Designing a minibinder against a bacterial anti-sigma factor antagonist

Target sequence: MEIKKIDKKKFIIVKVSGRLDASTAPLYEEKCRSFIVEGHNKMIIDLNDLEYISSAGLRSILSIGKKIKSNNGKYLFCNLQPMVSDVFKISGFNAIFPVFNTLEDAIEEI

Starting binder: DRKEEERAVISEKVGDFFAHLFPSPDFFYDFIDDGFLSPEEAIEYIRDTKERTYRFFVDLLNSDDPEDLERLRRLLAALGEDAAEARRALQ

Predicted complex (target, then binder):
């Protein structure tokens, strides 16, 4: 799993690639928490290159979401591949977190 | 019968997935109602979501569209991988 941050004036884009599962979820949390400590509370999570997510991965998303909510921030998702999109649907995450088809749509809403 | 066996497999895999995802209702309540949901209300939300997901899988199983059956197969495989990961974490 790789994480790339793209810094914008009023928000960041966090690109996550590979697999988000029990072995990689701690890295996702560590990186996102470090961004929050740096003062970034508005995040678009771009999942264009994420091929798989497990229940442990979903919990890591919830953990970061709780921290962003406590800071009155924004936590948006975009570019979900079909399998990851279905996992969001069956977990109910698409009702909890804003999910957009494209990065451009997410930028309009952040 | 065959469909009853398939529904039992679905029920088991969905149940296992939600058990691994939401080990405690407290984790969920902060996102549903600004943290004002009781533990009982959080449990009901998780149960309702699990029931909706079960119905979604059963709808795919009963579909005449081959793409829906393939979608079901891929989802069940993903849930199997999730369960295997959860078992490894207990070791």
């Amino acid at each position: 799993m790789e994480i790339k941050k793209i810094d914008k004036k009023k928000f960041i884009i966090v690109k996550v690639s590979g697999r988000l599962d029990a072995s990689t979820a701690p890295l996702y949390e560590e990186k996102c928490r470090s961004f929050i400590v740096e003062g970034h509370n508005k995040m678009i999570i771009d999942l264009n290159d994420l091929e798989y997510i497990s229940s442990a991965g979903l919990r890591s998303i919830l953990s970061i979401g709780k921290k962003i909510k406590s800071n009155n921030g924004k936590y948006l998702f975009c570019n979900l591949q079909p399998m990851v999109s279905d996992v969001f649907k069956i977990s109910g995450f698409n009702a909890i977190f804003p999910v957009f088809n494209t990065l451009e749509d997410a930028i309009e809403e952040i | 019968d065959r469909k009853e066996e398939e529904r039992a497999v679905i029920s088991e895999k969905v149940g296992d997935f939600f058990a691994h995802l939401f080990p405690s209702p407290d984790f969920f309540y902060d996102f549903i109602d600004d943290g004002f949901l009781s533990p009982e209300e959080a449990i009901e939300y998780i149960r309702d979501t699990k029931e909706r997901t079960y119905r979604f899988f059963v709808d795919l199983l009963n579909s005449d569209d081959p793409e829906d059956l393939e979608r079901l197969r891929r989802l069940l495989a993903a849930l199997g991988e999730d369960a295997a990961e959860a078992r490894r974490a207990l070791q």

All structures and binding outcomes here are computed predictions, not measurements.

Trial 1. What does H20Y+R71I+L75M do to the starting binder? Its H20 makes a backbone hydrogen bond with target R59, while R71 forms a salt bridge with target D86 and L75 rests against that same aspartate. Result: Affinity is expected to fall sharply. Y20 and M75 touch more of the target, but I71 loses its hold, and binder E81 loses its salt bridge to target R19. The extra packing may not repay two broken charge pairs.

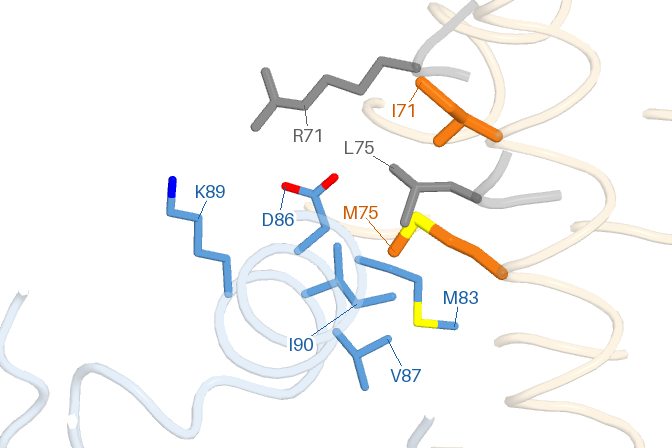
L75M and R71I near target D86, V87, K89 and I90, with old side chains gray, new ones orange and target residues blue. These views use one predicted model apiece and draw its polar contacts as dashes; a bond that most other predictions lack is treated as absent in the text.

Trial 2. How does F27Y+R74V+L79F fare? Binder F27 lies against target R59 and L62, R74 against target M83, and L79 grazes target I90. Result: The trio is expected to reduce affinity greatly. Y27 and V74 keep the same partners, and F79 settles on target I90 as binder F17 leaves it. The bulkier F79 may displace F17, though the contacts hardly explain so large a loss.

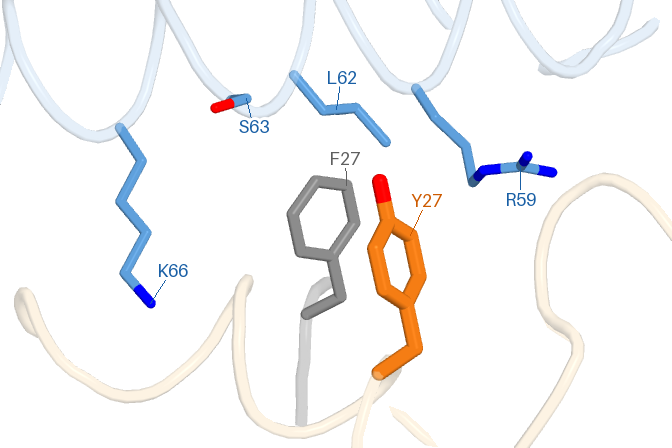
F27Y beside target R59, L62, S63 and K66.

Trial 3. What follows from F31I+R52K+E85D? Binder F31 covers target L62, G65, K66 and F97, and R52 brushes target G92. E85 hydrogen-bonds to target S54 and the backbone of target A22. Result: Expected affinity is essentially unchanged, so the starting binder remains the current lead. I31 makes only light contact and K52 nothing steady, while D85 keeps both hydrogen bonds. A shorter acid seems able to do the same job.

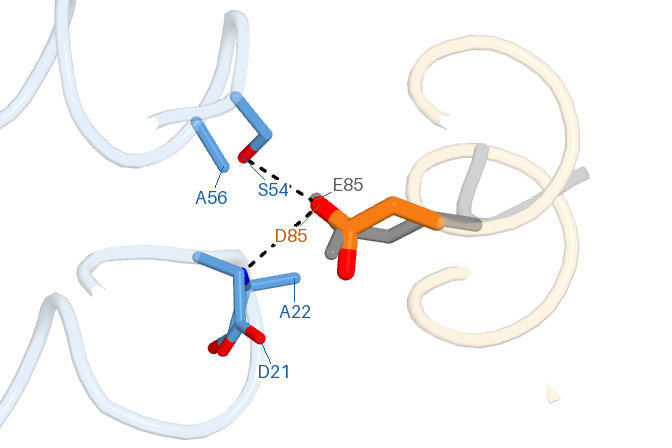
E85D with target D21, A22, S54 and A56.

Trial 4. What about F31I+G35L+Y45F? Binder F31 spans the target patch around L62, G35 just reaches target K69, and Y45 skims target A95 and I96. Result: This set is expected to enhance affinity and becomes the current lead. I31 sits on target L62 and K66, L35 lightly covers much of F31's former patch, and F45 lies against target G92, A95 and I96. Since F31I also appeared in a neutral trial, the gain plausibly involves leucine adding nonpolar surface or F45 shedding a hydroxyl beside hydrophobic residues.

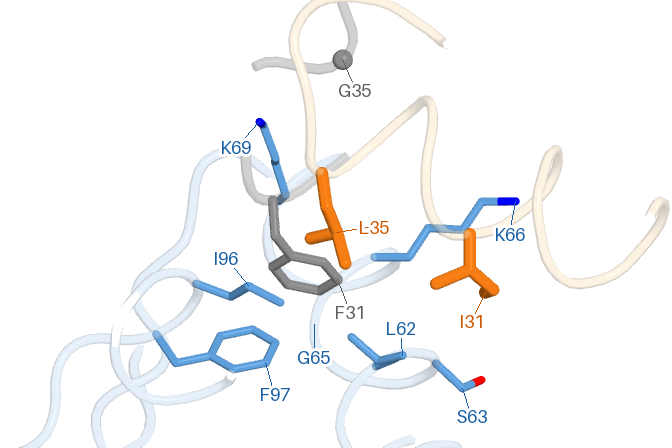
F31I and G35L near target L62, K66, I96 and F97, with the old binder laid onto the new pose.

Trial 5. Where does F17S+D30W+E81Y take the current lead? Binder F17 nestles among target S55, L58, I90 and S91, while D30 and E81 form salt bridges with target K66 and R19, respectively. Result: A steep drop in affinity is expected. The complex cannot be modelled reliably, so new contacts are unknown. Removing a hydrophobic ring and two charge pairs at once is a likely cause.

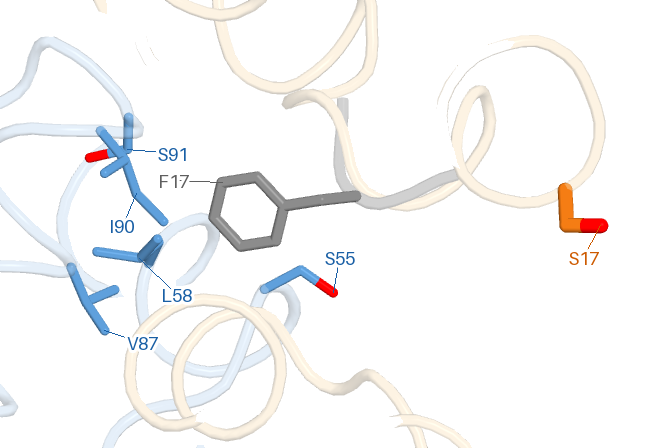
F17S near target S55, L58, I90 and S91, with the variant laid onto the earlier design's pose.

Trial 6. What happens with I31L+F57L+L75M? Binder I31 touches target L62 and K66, F57 touches target I90, and L75 touches target D86. Result: These mutations are expected to reduce affinity substantially. L31 keeps its partners and M75 reaches target I90, but L57 no longer does, and binder D34 loses a salt bridge with target K66. Methionine may be a poor stand-in for the lost ring against I90.

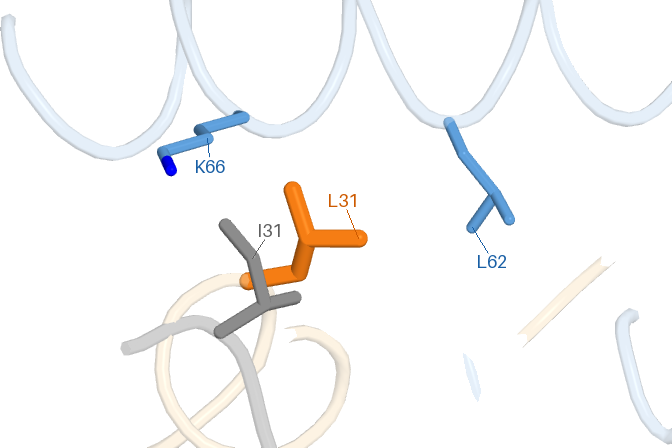
I31L beside target L62 and K66, with the old binder laid onto the new pose.

Trial 7. How does the binder respond to H20S+L35W+E85Y? H20 has its backbone bond with target R59, L35 skims the target's L62 patch, and E85 bonds to target A22 and S54. Result: Expected affinity falls a long way. S20 still bonds to target R59 and W35 meets target I96, but Y85 has no stable partner, and binder D34 again parts from target K66. Tyrosine probably cannot reproduce the acid's hydrogen bonds.

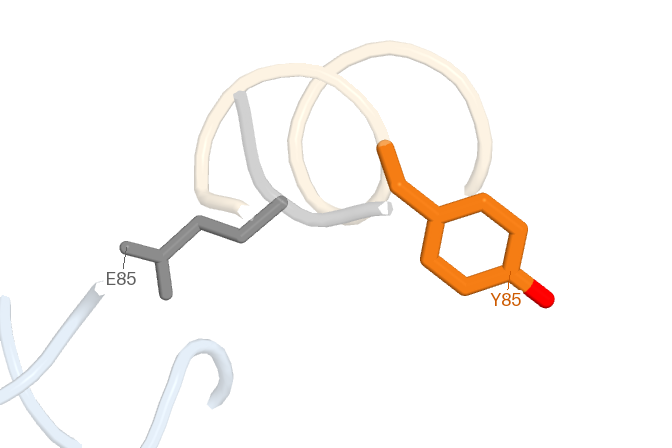
E85Y, with the old binder laid onto the new pose and no target residue near enough to draw.

Trial 8. What comes of T49L+F56W+R74I? Binder T49 grazes target I90, S91 and G92, F56 rests on target K89 and I90, and R74 on target M83. Result: The combination is expected to reduce affinity. L49 meets target G92, W56 shifts to target D86 and I90, and I74 stays on target M83. Binder T53 loses its hydrogen bond to the target I90 backbone, perhaps pushed away by its larger neighbours, and the binder D34 salt bridge also goes.

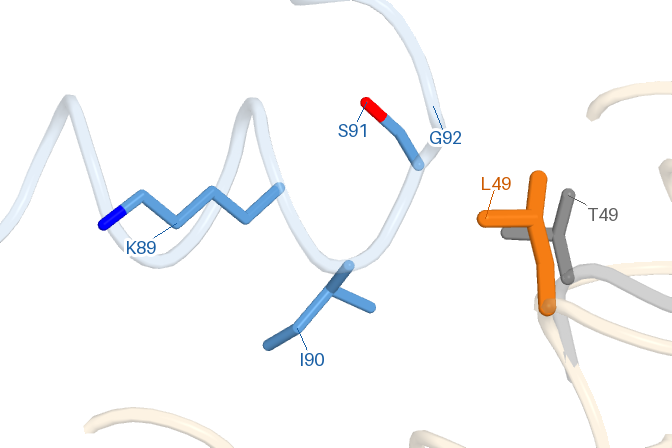
T49L with target K89, I90, S91 and G92.

Trial 9. What is the effect of H20N+F22I+A78V? Binder H20 bonds with target R59 through the backbone, F22 brushes target L62, and A78 only just meets target Y52 and M83. Result: Affinity is expected to rise, and all three mutations join the current lead. N20 preserves the bond, I22 has no lasting contact, and V78 sits against target M83. Valine's extra methyl groups may fill space beside the methionine, although no mutation is tested alone.

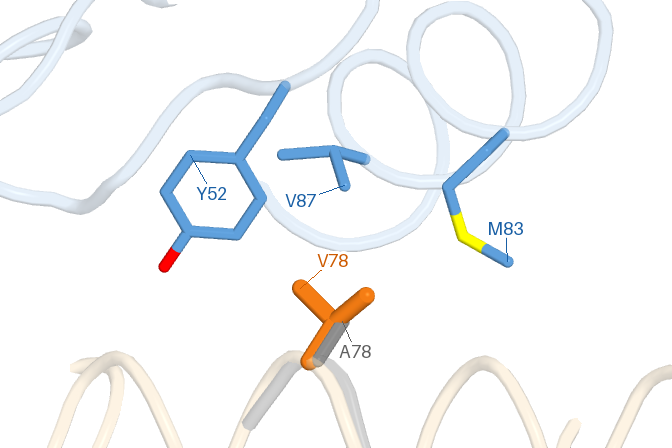
A78V near target Y52, M83 and V87.

Trial 10. How does F17W+I31V+D82G compare? Binder F17 now contacts target L58, I90 and S91, and I31 contacts target L62 and S63. D82 hydrogen-bonds to both the side chain and backbone of target S55. Result: Lower affinity is expected. W17 touches target S54, S55, L58 and V87 and bonds to target S91, but V31 keeps only target L62, and G82 abandons target S55. With no side chain, glycine cannot replace the carboxylate, which may outweigh anything tryptophan adds.

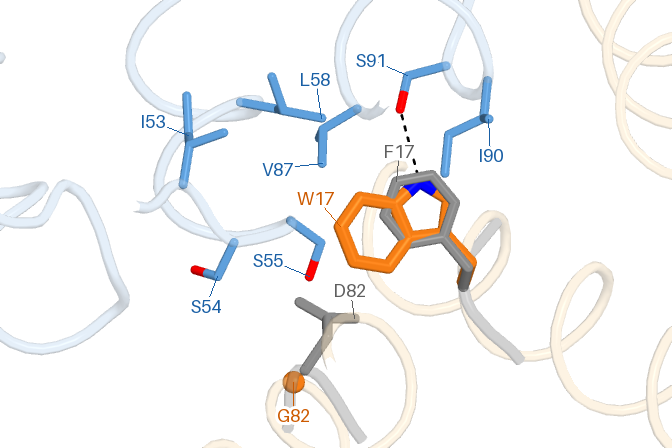
F17W and D82G among target S54, S55, L58, V87 and S91.

Trial 11. What if three positions become alanine, in I32A+V78A+E81A? Binder I32 leans on target L62 and V78 on target M83, while E81 pairs with target R19 and rests on target Y52. Result: This is expected to reduce affinity markedly. A78 still touches target M83, but A32 and A81 lose their partners, and binder L35 slips off target L62. Thinner hydrophobic cover and the missing salt bridge could both contribute.

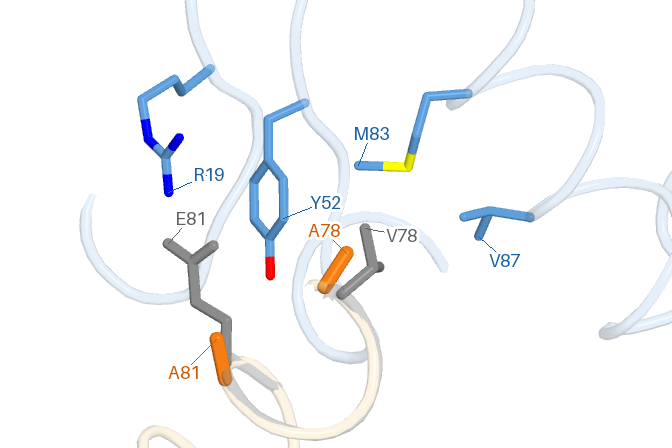
V78A and E81A with target R19, Y52, M83 and V87.

Trial 12. What does D34P+E67A+E81A bring? Binder D34 forms a salt bridge with target K66 and a backbone bond with target K69, E67 has no regular partner, and E81 pairs with target R19. Result: A large loss of affinity is expected, with no trustworthy bound structure. Two salt bridges lose their acids, and proline, lacking a backbone NH, may also distort the binder's second helix.

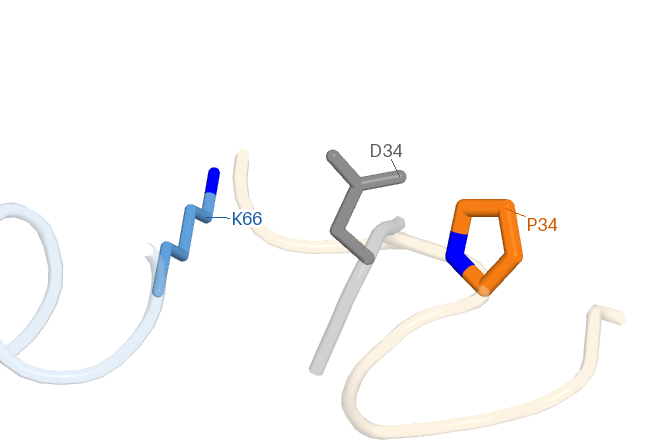
D34P beside target K66.

Trial 13. And F18I+I31Y+D82L? Binder F18 touches target S91, I31 touches target L62 and S63, and D82 bonds to target S55. Result: The expected affinity is far lower, and the binder's placement is uncertain. Leucine is close to aspartate in shape but its side chain cannot accept hydrogen bonds, so it probably suits the serine poorly. The other two mutations may add to the damage.

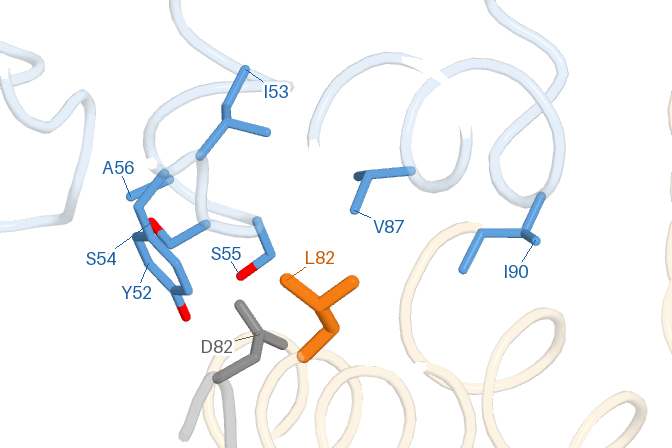
D82L near target Y52, S54, S55 and A56.

Trial 14. Where does F17W+R74Y+D82M land? Binder F17 meets target L58, I90 and S91, R74 lies along target M83, and D82 holds target S55. Result: It is expected to reduce affinity severely, and no dependable binding mode emerges. F17W was present in the milder loss of trial 10, so suspicion falls more on the ring at 74 or on methionine replacing a polar anchor.

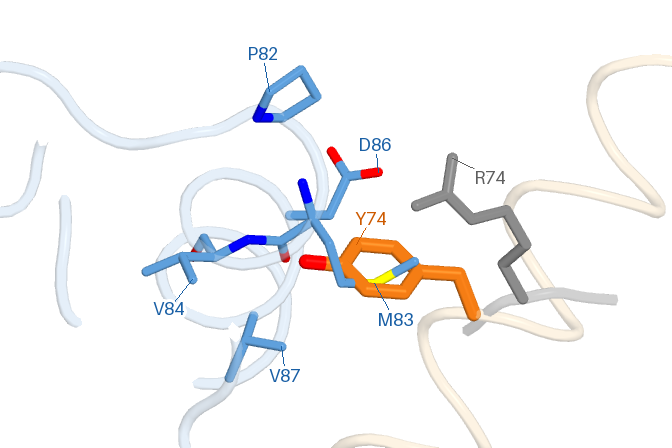
R74Y near target M83, D86 and V87, with the variant laid onto the earlier design's pose.

Trial 15. What is the verdict on F17H+L35Q+D82S? Binder F17 sits by target L58 and I90, L35 now rests on target L62 and K66, and D82 bonds to target S55. Result: Affinity is expected to drop heavily, with the geometry left in doubt. Two hydrophobic contacts turn polar, and serine may be too short to take over the aspartate's bonds.

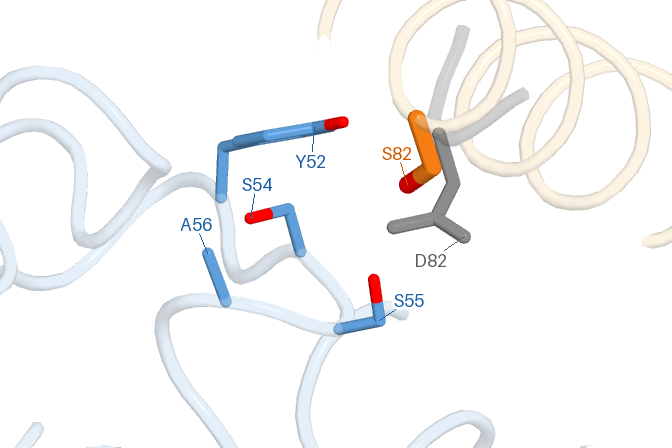
D82S with target Y52, S54, S55 and A56.

Trial 16. How does F17M+R71L+L79S perform? Binder F17 contacts target L58, I90 and S91, R71 pairs with target D86, and L79 brushes target I90. Result: Much weaker affinity is expected, and the model cannot settle on a bound arrangement. As in trial 1, a hydrophobic residue at 71 forfeits the charge pair, while the other mutations may loosen packing around target I90.

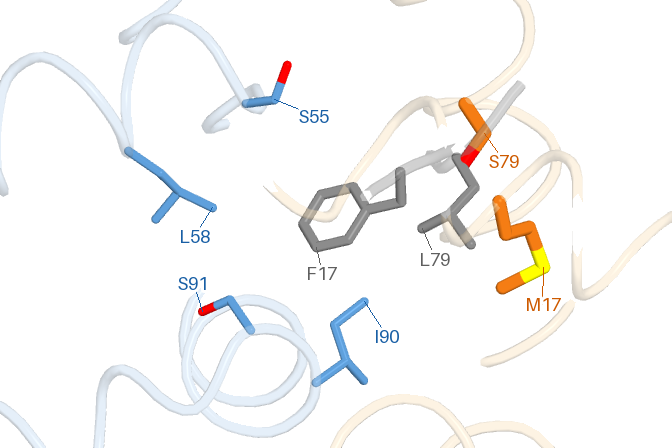
F17M and L79S near target S55, L58, I90 and S91, with the variant laid onto the earlier design's pose.

Trial 17. What results from F18L+F27W+F45T? The binder's F18 touches target S91, F27 target R59 and L62, and F45 target G92, A95 and I96. Result: Replacing these phenylalanines is expected to reduce affinity considerably. W27 keeps the same partners, but L18 merely grazes target I90, T45 falls out of contact, and binder L35 leaves target L62. Threonine is probably too small and polar for the patch F45 covered.

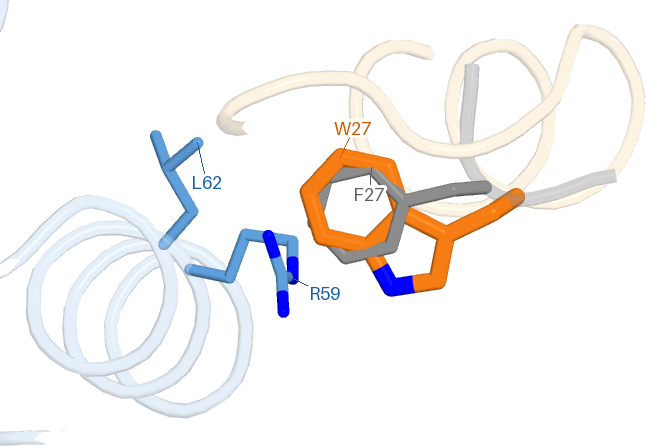
F27W against target R59 and L62.

Trial 18. What should we make of L21I+V78A+L79M? Binder L21 rests on target L58 and F93, V78 on target M83, and L79 skims target I90. Result: Expected affinity declines steeply, and the predicted complex is too uncertain to read. The mutations look mild, and the cause is unclear, though this again undoes the valine that arrived with the gain in trial 9.

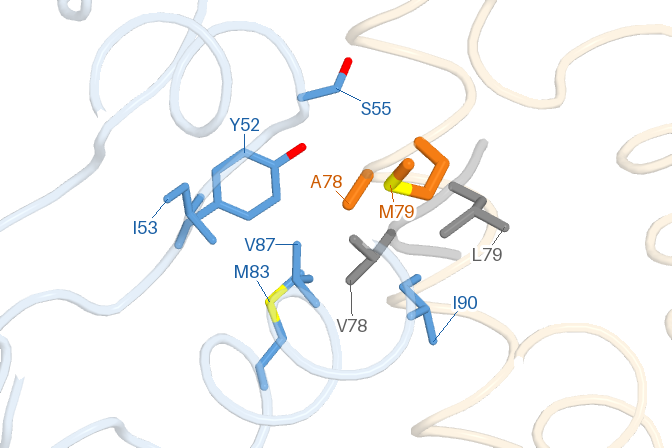
V78A and L79M near target Y52, M83, V87 and I90.

Trial 19. What does F17W+L21I+L35F do? Binder F17 and L21 share target L58, L21 also touches target F93, and L35 lies on target L62 and K66. Result: Affinity is expected to stay about level, and the current lead stands. W17 again bonds to target S91, I21 trades target F93 for S55, and F35 spreads to target G65, I96 and F97. Gains and losses may cancel. Evidently F17W and L21I can be tolerated, which points toward their companions in the earlier losses.

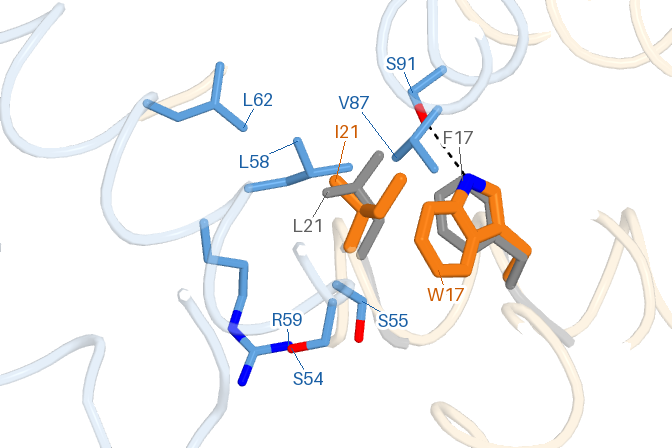
F17W and L21I among target S55, L58, L62, V87 and S91.

The best design comes from trial 9 and carries H20N+F22I+F31I+G35L+Y45F+A78V. Its interface is confidently modelled, and its expected affinity is far above that of the starting binder.

Final binder: DRKEEERAVISEKVGDFFANLIPSPDFFYDIIDDLFLSPEEAIEFIRDTKERTYRFFVDLLNSDDPEDLERLRRLLAVLGEDAAEARRALQ

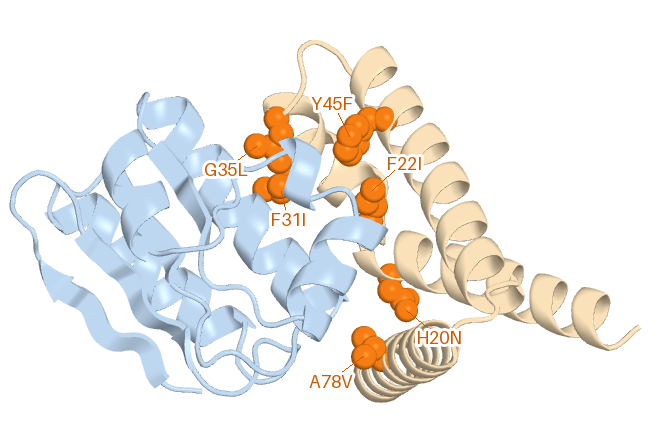
The final complex, with the target pale blue, the binder pale orange and side chains that differ from the start as orange spheres.

What does this target want? The predictions favor broad hydrophobic cover, though mutations always came in groups, so each positional preference is an inference. They favor a large aromatic at binder 17 and an aliphatic residue at 21 against target L58, with F56 and F57 on target I90. Around target L62 and I96, they favor binder F27, I31, I32, leucine or phenylalanine at 35, and F45. Valine at binder 78 appears to suit target M83.

The predictions also favor keeping specific polar partners: binder D34 for target K66, R71 for target D86, E81 for target R19, D82 for target S55, T53 for the target I90 backbone, and either acid at 85 for target A22 and S54. They argue against trading these for greasy or tiny side chains, putting proline at binder 34, making 17, 35 or 45 small or polar, and adding bulk merely to touch more of the target.